# Interface substitutions in a minibinder against a mycobacterial Aha1-like protein

The target was an Activator of Hsp90 ATPase homologue 1/2-like C-terminal domain-containing protein from Mycobacteriales, and the sequence used may represent a single domain.

Target sequence: MTTDYDRIEREITIDAPAQRVWDLVSEPGWYINDERITEHRIERDGDVAIVTDPTHGKFALRTVTLDEPRYAAFRWHIDADDLNSSSTLVEFWITPAPSGVVLRVVESGFASLDEPEANRRSRFDDHSGGWPLELGLAQKYLVGAAADA

The site lay along a helix near the target's C terminus and its neighbouring loops. The binder was a helical miniprotein of 90 residues.

Starting design: SLAENARIYSNAVSNFEEVLGEIDEKVGGYALKRTRAYLEHLRRMAREAGPDDPAARETLARVDELLRRLDAAEERFYALHPDYRRRHPR

The predicted pose of the binder on its target:
């Protein structure tokens, strides 16, 4: 059975108020990290954000929807230097849980990216591994941040 | 879960092995770096689950195998992109 490599969905429960989770995930490129949540250089022009990280490089993100505090959506372009390049759609949902919230991410459109199939498969696999890691970092950050204050 | 992450990263290594001759230098170099980081993260999660967890023991063995395969794939990648290693030393 052939897998089309198009859609990733992951979620995590975070024992924090929805607004605290929103303040993190509404920032374009919050998930570009190594070992911990870090602040990024962001240059904004309208709905476009160019996010630069010393380790990971430059990323172009376009805000599609901000429905505070429950839903945010961004286009993640494959070429940070070409805002007409193809993109995946990254969506974050913040929904109530018995203790805190569920933060869910969906990234889709990998199979439709305008680049060779080897590149599309590589991006899908990279992001498939990355989302669980980044959601875990968000959880540690949001719960631990109150303790560090 | 450990098992789900192990499947994802096993697929990532296998897929890289299949496409490394076609993937461009920049995307391939980044994929190697990130896949190694993800495997090391999975190892940490398995160690934190403890030695009595059968899934953790299976995962640790799987990670060791996947890292050996990734090392071999990396050597093949460097053979295809000899200038890449010089520009990105460890």
């Amino acid at each position: 059975m052939t897998t089309d490599y198009d859609r990733i969905e992951r979620e995590i429960t975070i024992d924090a108020p929805a607004q605290r989770v929103w303040d993190l995930v509404s920032e374009p490129g919050w998930y570009i990290n190594d070992e911990r949540i870090t602040e990024h250089r962001i240059e904004r022009d309208g709905d476009v954000a160019i996010v630069t990280d010393p380790t990971h490089g430059k990323f172009a993100l376009r805000t599609v929807t901000l429905d505070e505090p429950r839903y945010a959506a961004f286009r993640w372009h494959i070429d940070a230097d070409d805002l007409n390049s193809s993109s995946t759609l990254v969506e974050f949902w913040i929904t109530p849980a018995p203790s805190g919230v569920v933060l869910r991410v969906v990234e889709s459109g990998f199979a439709s990216l305008d680049e060779p199939e080897a590149n599309r498969r590589s991006r899908f696999d990279d992001h498939s591994g990355g989302w669980p890691l980044e959601l875990g970092l968000a959880q540690k950050y949001l719960v631990g941040a109150a303790a560090d204050a | 879960s450990l098992a789900e992450n192990a499947r994802i990263y096993s697929n990532a290594v296998s897929n890289f092995e299949e496409v490394l001759g076609e993937i461009d230098e920049k995307v391939g170099g980044y994929a190697l770096k990130r896949t190694r980081a993800y495997l090391e993260h999975l190892r940490r999660m398995a160690r934190e689950a403890g030695p009595d967890d059968p899934a953790a023991r299976e995962t640790l063995a799987r990670v060791d195998e996947l890292l050996r395969r990734l090392d071999a794939a990396e050597e093949r990648f460097y053979a295809l992109h000899p200038d890449y290693r010089r520009r990105h030393p460890r």

The target helix presented Ala118 and Asn119 at one end, the charged Arg121, Asp125 and Asp126 in the middle, and Gly129, Gly130 and Leu133 further along. All structures and binding outcomes described here were predicted by computation, and none was measured. Each variant was made from and compared with the best design so far, called the reference.

## 1. Y9Q, I23W and Y38T

In the starting binder, Tyr9 in helix 1 lay against target Gly129 and hydrogen-bonded to its backbone, while loop residue Ile23 touched target Ala118. Tyr38 in helix 2 hydrogen-bonded to target Asp126 and covered Gly129, Gly130 and Leu133. With all three replaced, the variant ranked far worse and could not be placed reliably on the target. Glycines leave a flat helix surface suited to aromatic rings, so losing both tyrosines was a plausible cause, although the bulky tryptophan may have contributed.

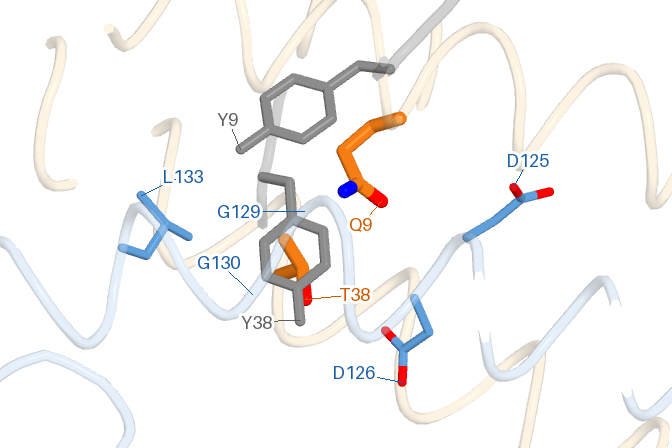
Y38T and Y9Q near target Asp126, Gly129 and Leu133, with old side chains in gray, new ones in orange and target residues in blue. Each close-up shows one of several predicted models, with close polar atoms joined by dashes; the text follows the consensus of the predictions, so the two can differ.

## 2. E22Y, I23E and D24L

These substitutions covered the end of binder helix 1 and the following loop, where Glu22 grazed target Ala118, Ile23 rested on it, and Asp24 hydrogen-bonded to target Asn119. Computed binding went down sharply. No dependable binding arrangement emerged, perhaps because the loop now offered a charge to a nonpolar partner and a hydrocarbon to a polar one.

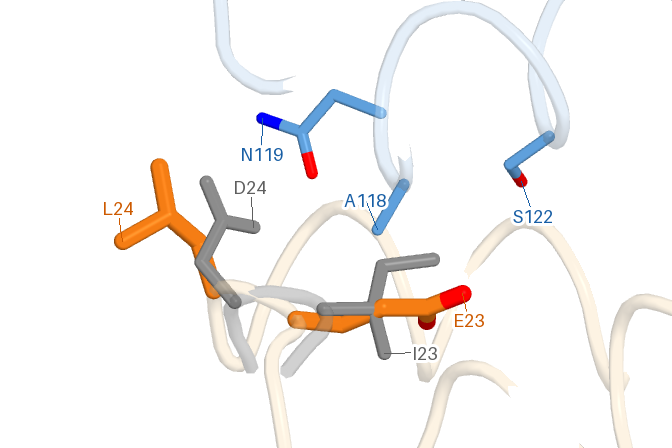
I23E and D24L overlaid on the reference pose, beside target Ala118, Asn119 and Ser122.

## 3. E18W and Y38H

Binder Glu18 in helix 1 formed a salt bridge with target Arg121, and binder Tyr38 spanned the target surface from Asp126 to Leu133. Replacing both gave a variant that ranked far worse, with an uncertain position on the target. The smaller, more polar histidine may have covered the glycine patch poorly, but its effect could not be separated from that of E18W.

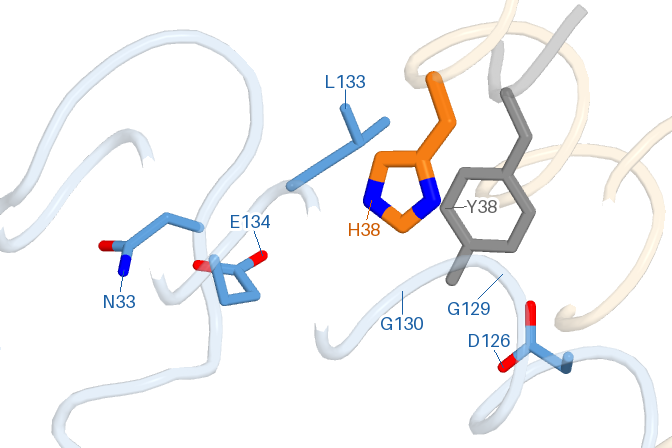
Y38H with target Asp126, Gly129, Gly130 and Leu133.

## 4. Y9N, N15H and A31H

In binder helix 1, Tyr9 contacted target Gly129 and Asn15 hydrogen-bonded to target Arg121 and Asp125. Ala31 in helix 2 only brushed target Ser122. The substitutions brought a large drop in computed binding, and the complex was too uncertain to interpret. Loss of the ring at position 9 or of the close polar fit at position 15 could have been responsible.

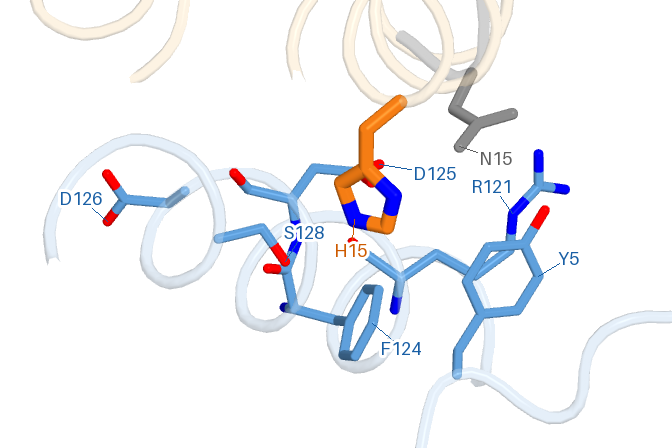
N15H overlaid on the reference pose, near target Arg121, Asp125 and Ser128.

## 5. N5R, I23D and R76E

Binder Asn5 in helix 1 lightly touched target Pro132, binder Ile23 lay on target Ala118, and Arg76 in helix 3 had no consistent partner. This variant ranked worse and lacked a well-defined docking position. Ile23 had made the only substantial contact of the three, so replacing its hydrocarbon with a carboxylate was the likeliest cause.

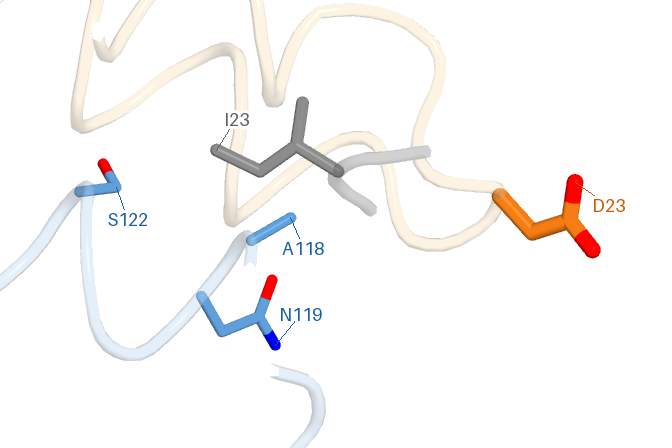
I23D overlaid on the reference pose, beside target Ala118, Asn119 and Ser122.

## 6. I23P and D24L

Only the binder loop changed, at the residues that met target Ala118 and Asn119. Computed binding fell steeply, and no reliable complex was predicted. Proline restricts the backbone and leucine cannot form a side-chain hydrogen bond, so either might have disrupted the loop's fit.

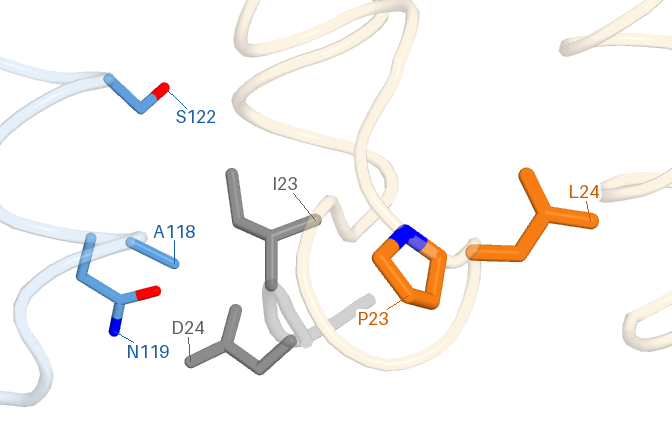
I23P and D24L overlaid on the reference pose, with target Ala118, Asn119 and Ser122.

## 7. L20R, K33R and P54E

Binder Leu20 in helix 1 and Pro54 in helix 3 had no persistent target contacts, while Lys33 in helix 2 just reached target Thr55. The combination ranked worse.

Binder Arg33 brushed target Thr55 and His56, and the other new residues remained unengaged. New interactions appeared elsewhere, including a salt bridge from binder Lys26 to target Asp79. However, binder Arg34 lost its salt bridge to target Asp34, and binder Asn15 and Tyr38 lost some packing, suggesting an unfavourable shift across the interface.

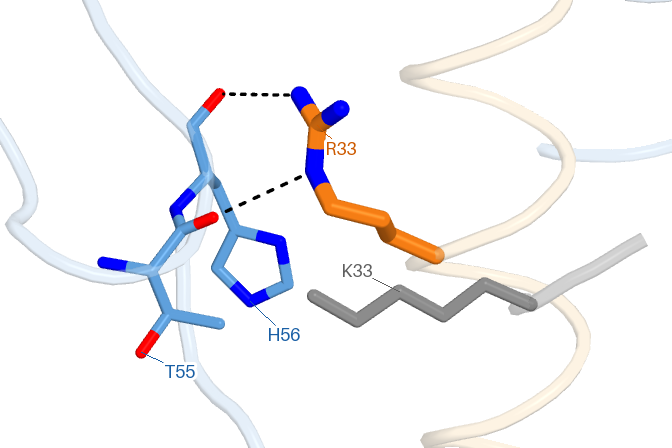
K33R beside target Thr55 and His56.

## 8. V19R and Y38W

Binder Val19 in helix 1 sat against target Ala118 and Arg121, while binder Tyr38 covered the glycine patch and hydrogen-bonded to target Asp126. The variant ranked better and replaced the starting design as the reference.

Trp38 kept the packing without the hydrogen bonds, suggesting that ring coverage mattered more than those bonds. Arg19 retained valine's contacts despite bringing its positive charge near target Arg121, which lost its salt bridge to binder Glu18. Binder Tyr30 took over from Arg34 in hydrogen-bonding to target His56. Neither substitution could be credited alone.

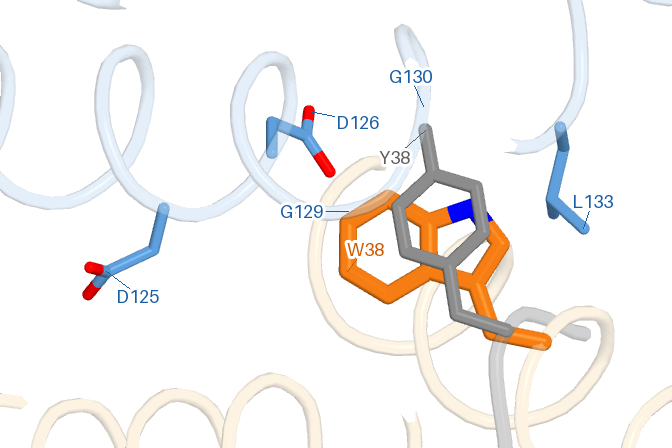
Y38W with target Asp126, Gly129, Gly130 and Leu133.

## 9. Y9H

Binder Tyr9 lay against target Gly129 in the new reference. With histidine in its place, computed binding went down. His9 still contacted Gly129, and binder Trp38 gained contact with target Glu134. The contacts alone did not explain the decline, but this single substitution suggested a preference for a larger, less polar ring.

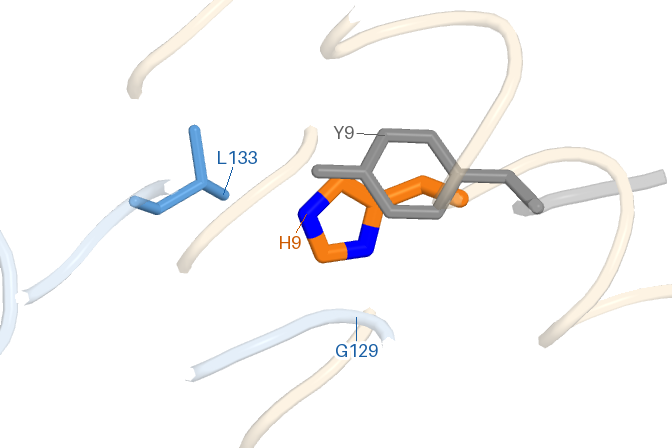
Y9H beside target Gly129 and Leu133.

## 10. D83E

Asp83 in binder helix 4 made no regular contact with the target. Lengthening it to glutamate raised computed binding, and the substitution was carried forward. Glu83 also stayed off the interface, although binder Tyr9 gained contact with target Leu133, and binder Arg34 gained hydrogen bonds to target His56 and the backbone of target Asn33. The benefit was presumably indirect, and its mechanism was unclear.

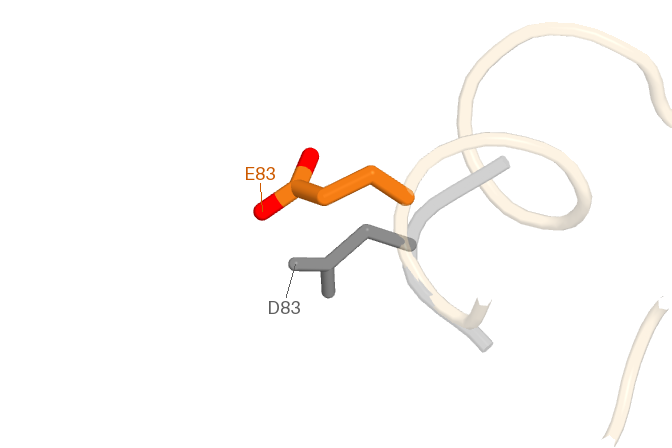
D83E, with no target residue near enough to be drawn.

## 11. A12R and A31G

Both binder alanines made only glancing contacts, Ala12 in helix 1 with target Asp125 and Ala31 in helix 2 with target Ser122 and Asp126. The variant ranked far worse. Arg12 formed a salt bridge with target Asp126, but binder Tyr9 left target Gly129 and binder Arg34 lost its bridge to target Asp34. The long arginine may have displaced its neighbours, and glycine may have loosened helix 2.

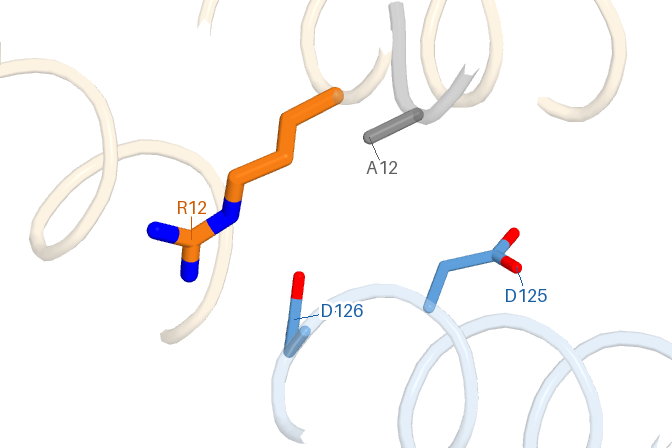
A12R near target Asp125 and Asp126.

## 12. N15Q and D24Y

Binder Asn15 hydrogen-bonded to target Asp125, and binder Asp24 engaged target Asn119 through both backbone and side chain. Computed binding dropped far below that of the reference, with no trustworthy placement of the binder. These hydrogen bonds probably depended on short side chains, although the two substitutions were not tested separately.

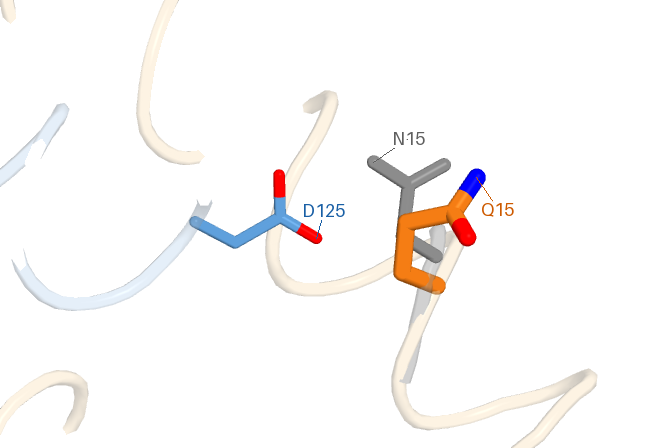
N15Q overlaid on the reference pose, beside target Asp125.

## 13. N5E, E22V and W38H

Binder Asn5 skimmed target Pro132 and Leu133, and binder Glu22 skimmed target Ala118 and Asn119. Binder Trp38 lay over target Gly130, Leu133 and Glu134. Together, the substitutions ranked worse.

Glu5 settled against target Leu133 and Val22 against target Ala118, but His38 contacted target Asp34 instead of the helix, and binder Tyr9 lost target Gly129. Uncovering the glycine patch probably outweighed the peripheral gains.

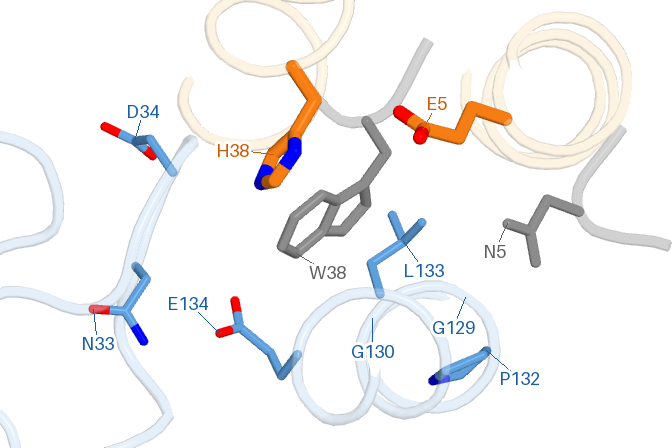
W38H and N5E with target Asp34, Gly130, Pro132 and Leu133.

## 14. Y9F, W38Y and R62A

Binder Tyr9 touched target Gly129 and Leu133 and hydrogen-bonded to the Gly129 backbone. Binder Trp38 covered target Gly130, Leu133 and Glu134, while Arg62 in helix 3 had no lasting target contact. Computed binding went up, making this variant the reference.

Phe9 preserved the packing, suggesting that the hydroxyl there was dispensable. The restored Tyr38 kept tryptophan's contacts and added a hydrogen bond to target Glu134. That bond may have helped, but no substitution was isolated.

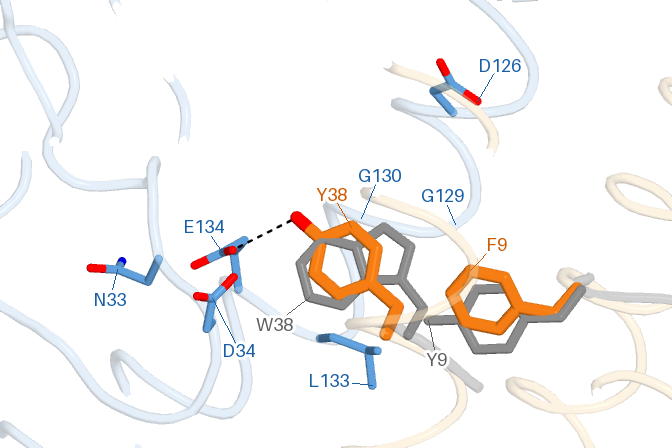
W38Y and Y9F with target Gly129, Gly130, Leu133 and Glu134.

## 15. I8E

Ile8 in binder helix 1 made marginal contacts with target Arg10, Ser128, Gly129 and Pro132. The glutamate variant ranked about the same and was not retained. Glu8 formed a salt bridge with target Arg10, whose benefit may have been offset by the cost of removing water from the charges.

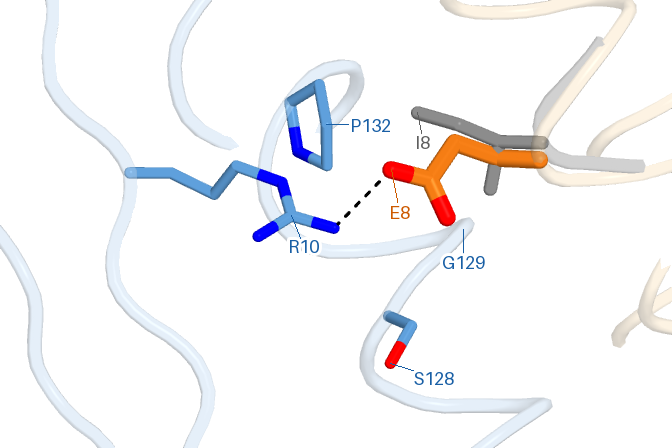
I8E near target Arg10, Ser128, Gly129 and Pro132.

## 16. A12S, I23T and K33G

In the binder, Ala12 grazed target Asp125, Ile23 rested on target Ala118 and Ser122, and Lys33 lay against target Thr55 and hydrogen-bonded to its backbone. A large fall in computed binding followed the substitutions.

Ser12 added no interaction, Thr23 kept only Ala118, and Gly33 lost Thr55. Binder Asp24 also lost its packing against target Asn119. Reduced contact in both regions, perhaps with a more flexible helix 2, was the likely explanation.

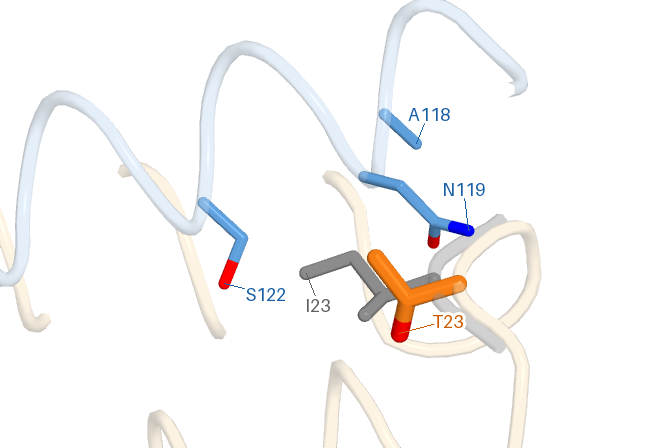
I23T beside target Ala118, Asn119 and Ser122.

## 17. F9L, R19M and R34K

Binder Phe9 covered target Gly129 and Leu133, and binder Arg19 adjoined target Arg121. Binder Arg34 formed salt bridges with target Asp34 and Glu134 and hydrogen bonds with target His56 and the Asn33 backbone. The variant ranked worse.

Met19 removed the like-charge pairing and contacted target Ala118 and Arg121. However, Leu9 scarcely reached Gly129, and Lys34 kept the hydrogen bonds but neither salt bridge. The flat ring and arginine's broad charged group were probably hard to replace, though their contributions were unresolved.

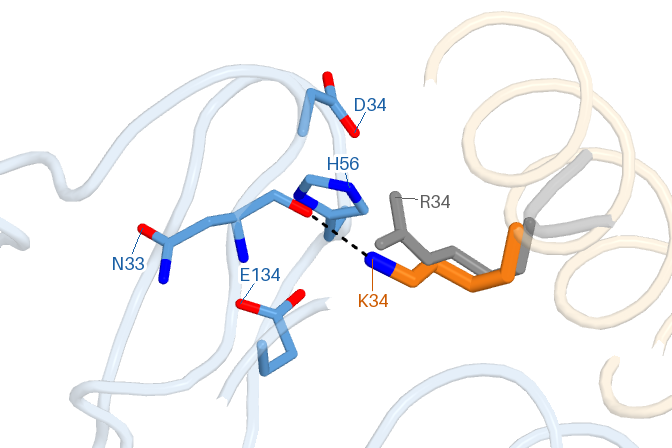
R34K with target Asn33, Asp34, His56 and Glu134.

## Final design and target preferences

Variant 14 was the best overall. It ranked far better than the starting design and had a confidently predicted interface. It carried Y9F, V19R, R62A and D83E, with position 38 returned to tyrosine.

Final sequence: SLAENARIFSNAVSNFEERLGEIDEKVGGYALKRTRAYLEHLRRMAREAGPDDPAARETLAAVDELLRRLDAAEERFYALHPEYRRRHPR

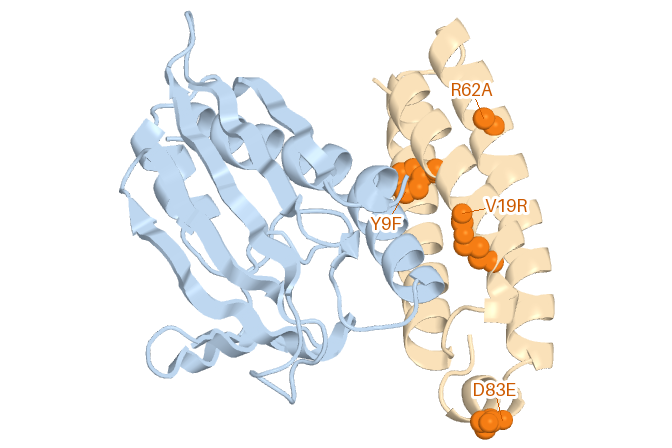
The final complex, with the target in pale blue, the binder in pale orange and side chains differing from the start as orange spheres.

The predictions favoured large aromatic rings over target Gly129, Gly130 and Leu133: phenylalanine or tyrosine at binder position 9, and tyrosine or tryptophan at 38. At the other end of the target helix, they favoured nonpolar binder Ile23 against target Ala118, and the short polar binder residues Asp24 and Asn15 against target Asn119 and Asp125, respectively. Arginine at binder position 34 appeared suited to bridging target Asp34 and Glu134. Binder Val27, Tyr30, Lys33, His41 and Arg44 supplied further contacts from helix 2, and Arg19 was tolerated beside a like charge.

The predictions disfavoured histidine at binder position 9. Other warnings came from combined substitutions and were less certain: avoid nonaromatic residues at 9, histidine or threonine at 38, replacements at 15, 23, 24 or 34, larger residues at 12, and glycine within helix 2. An added salt bridge was not sufficient to raise computed binding, and the favoured designs preserved both the aromatic cover over the glycine patch and the close fit of the binder loop.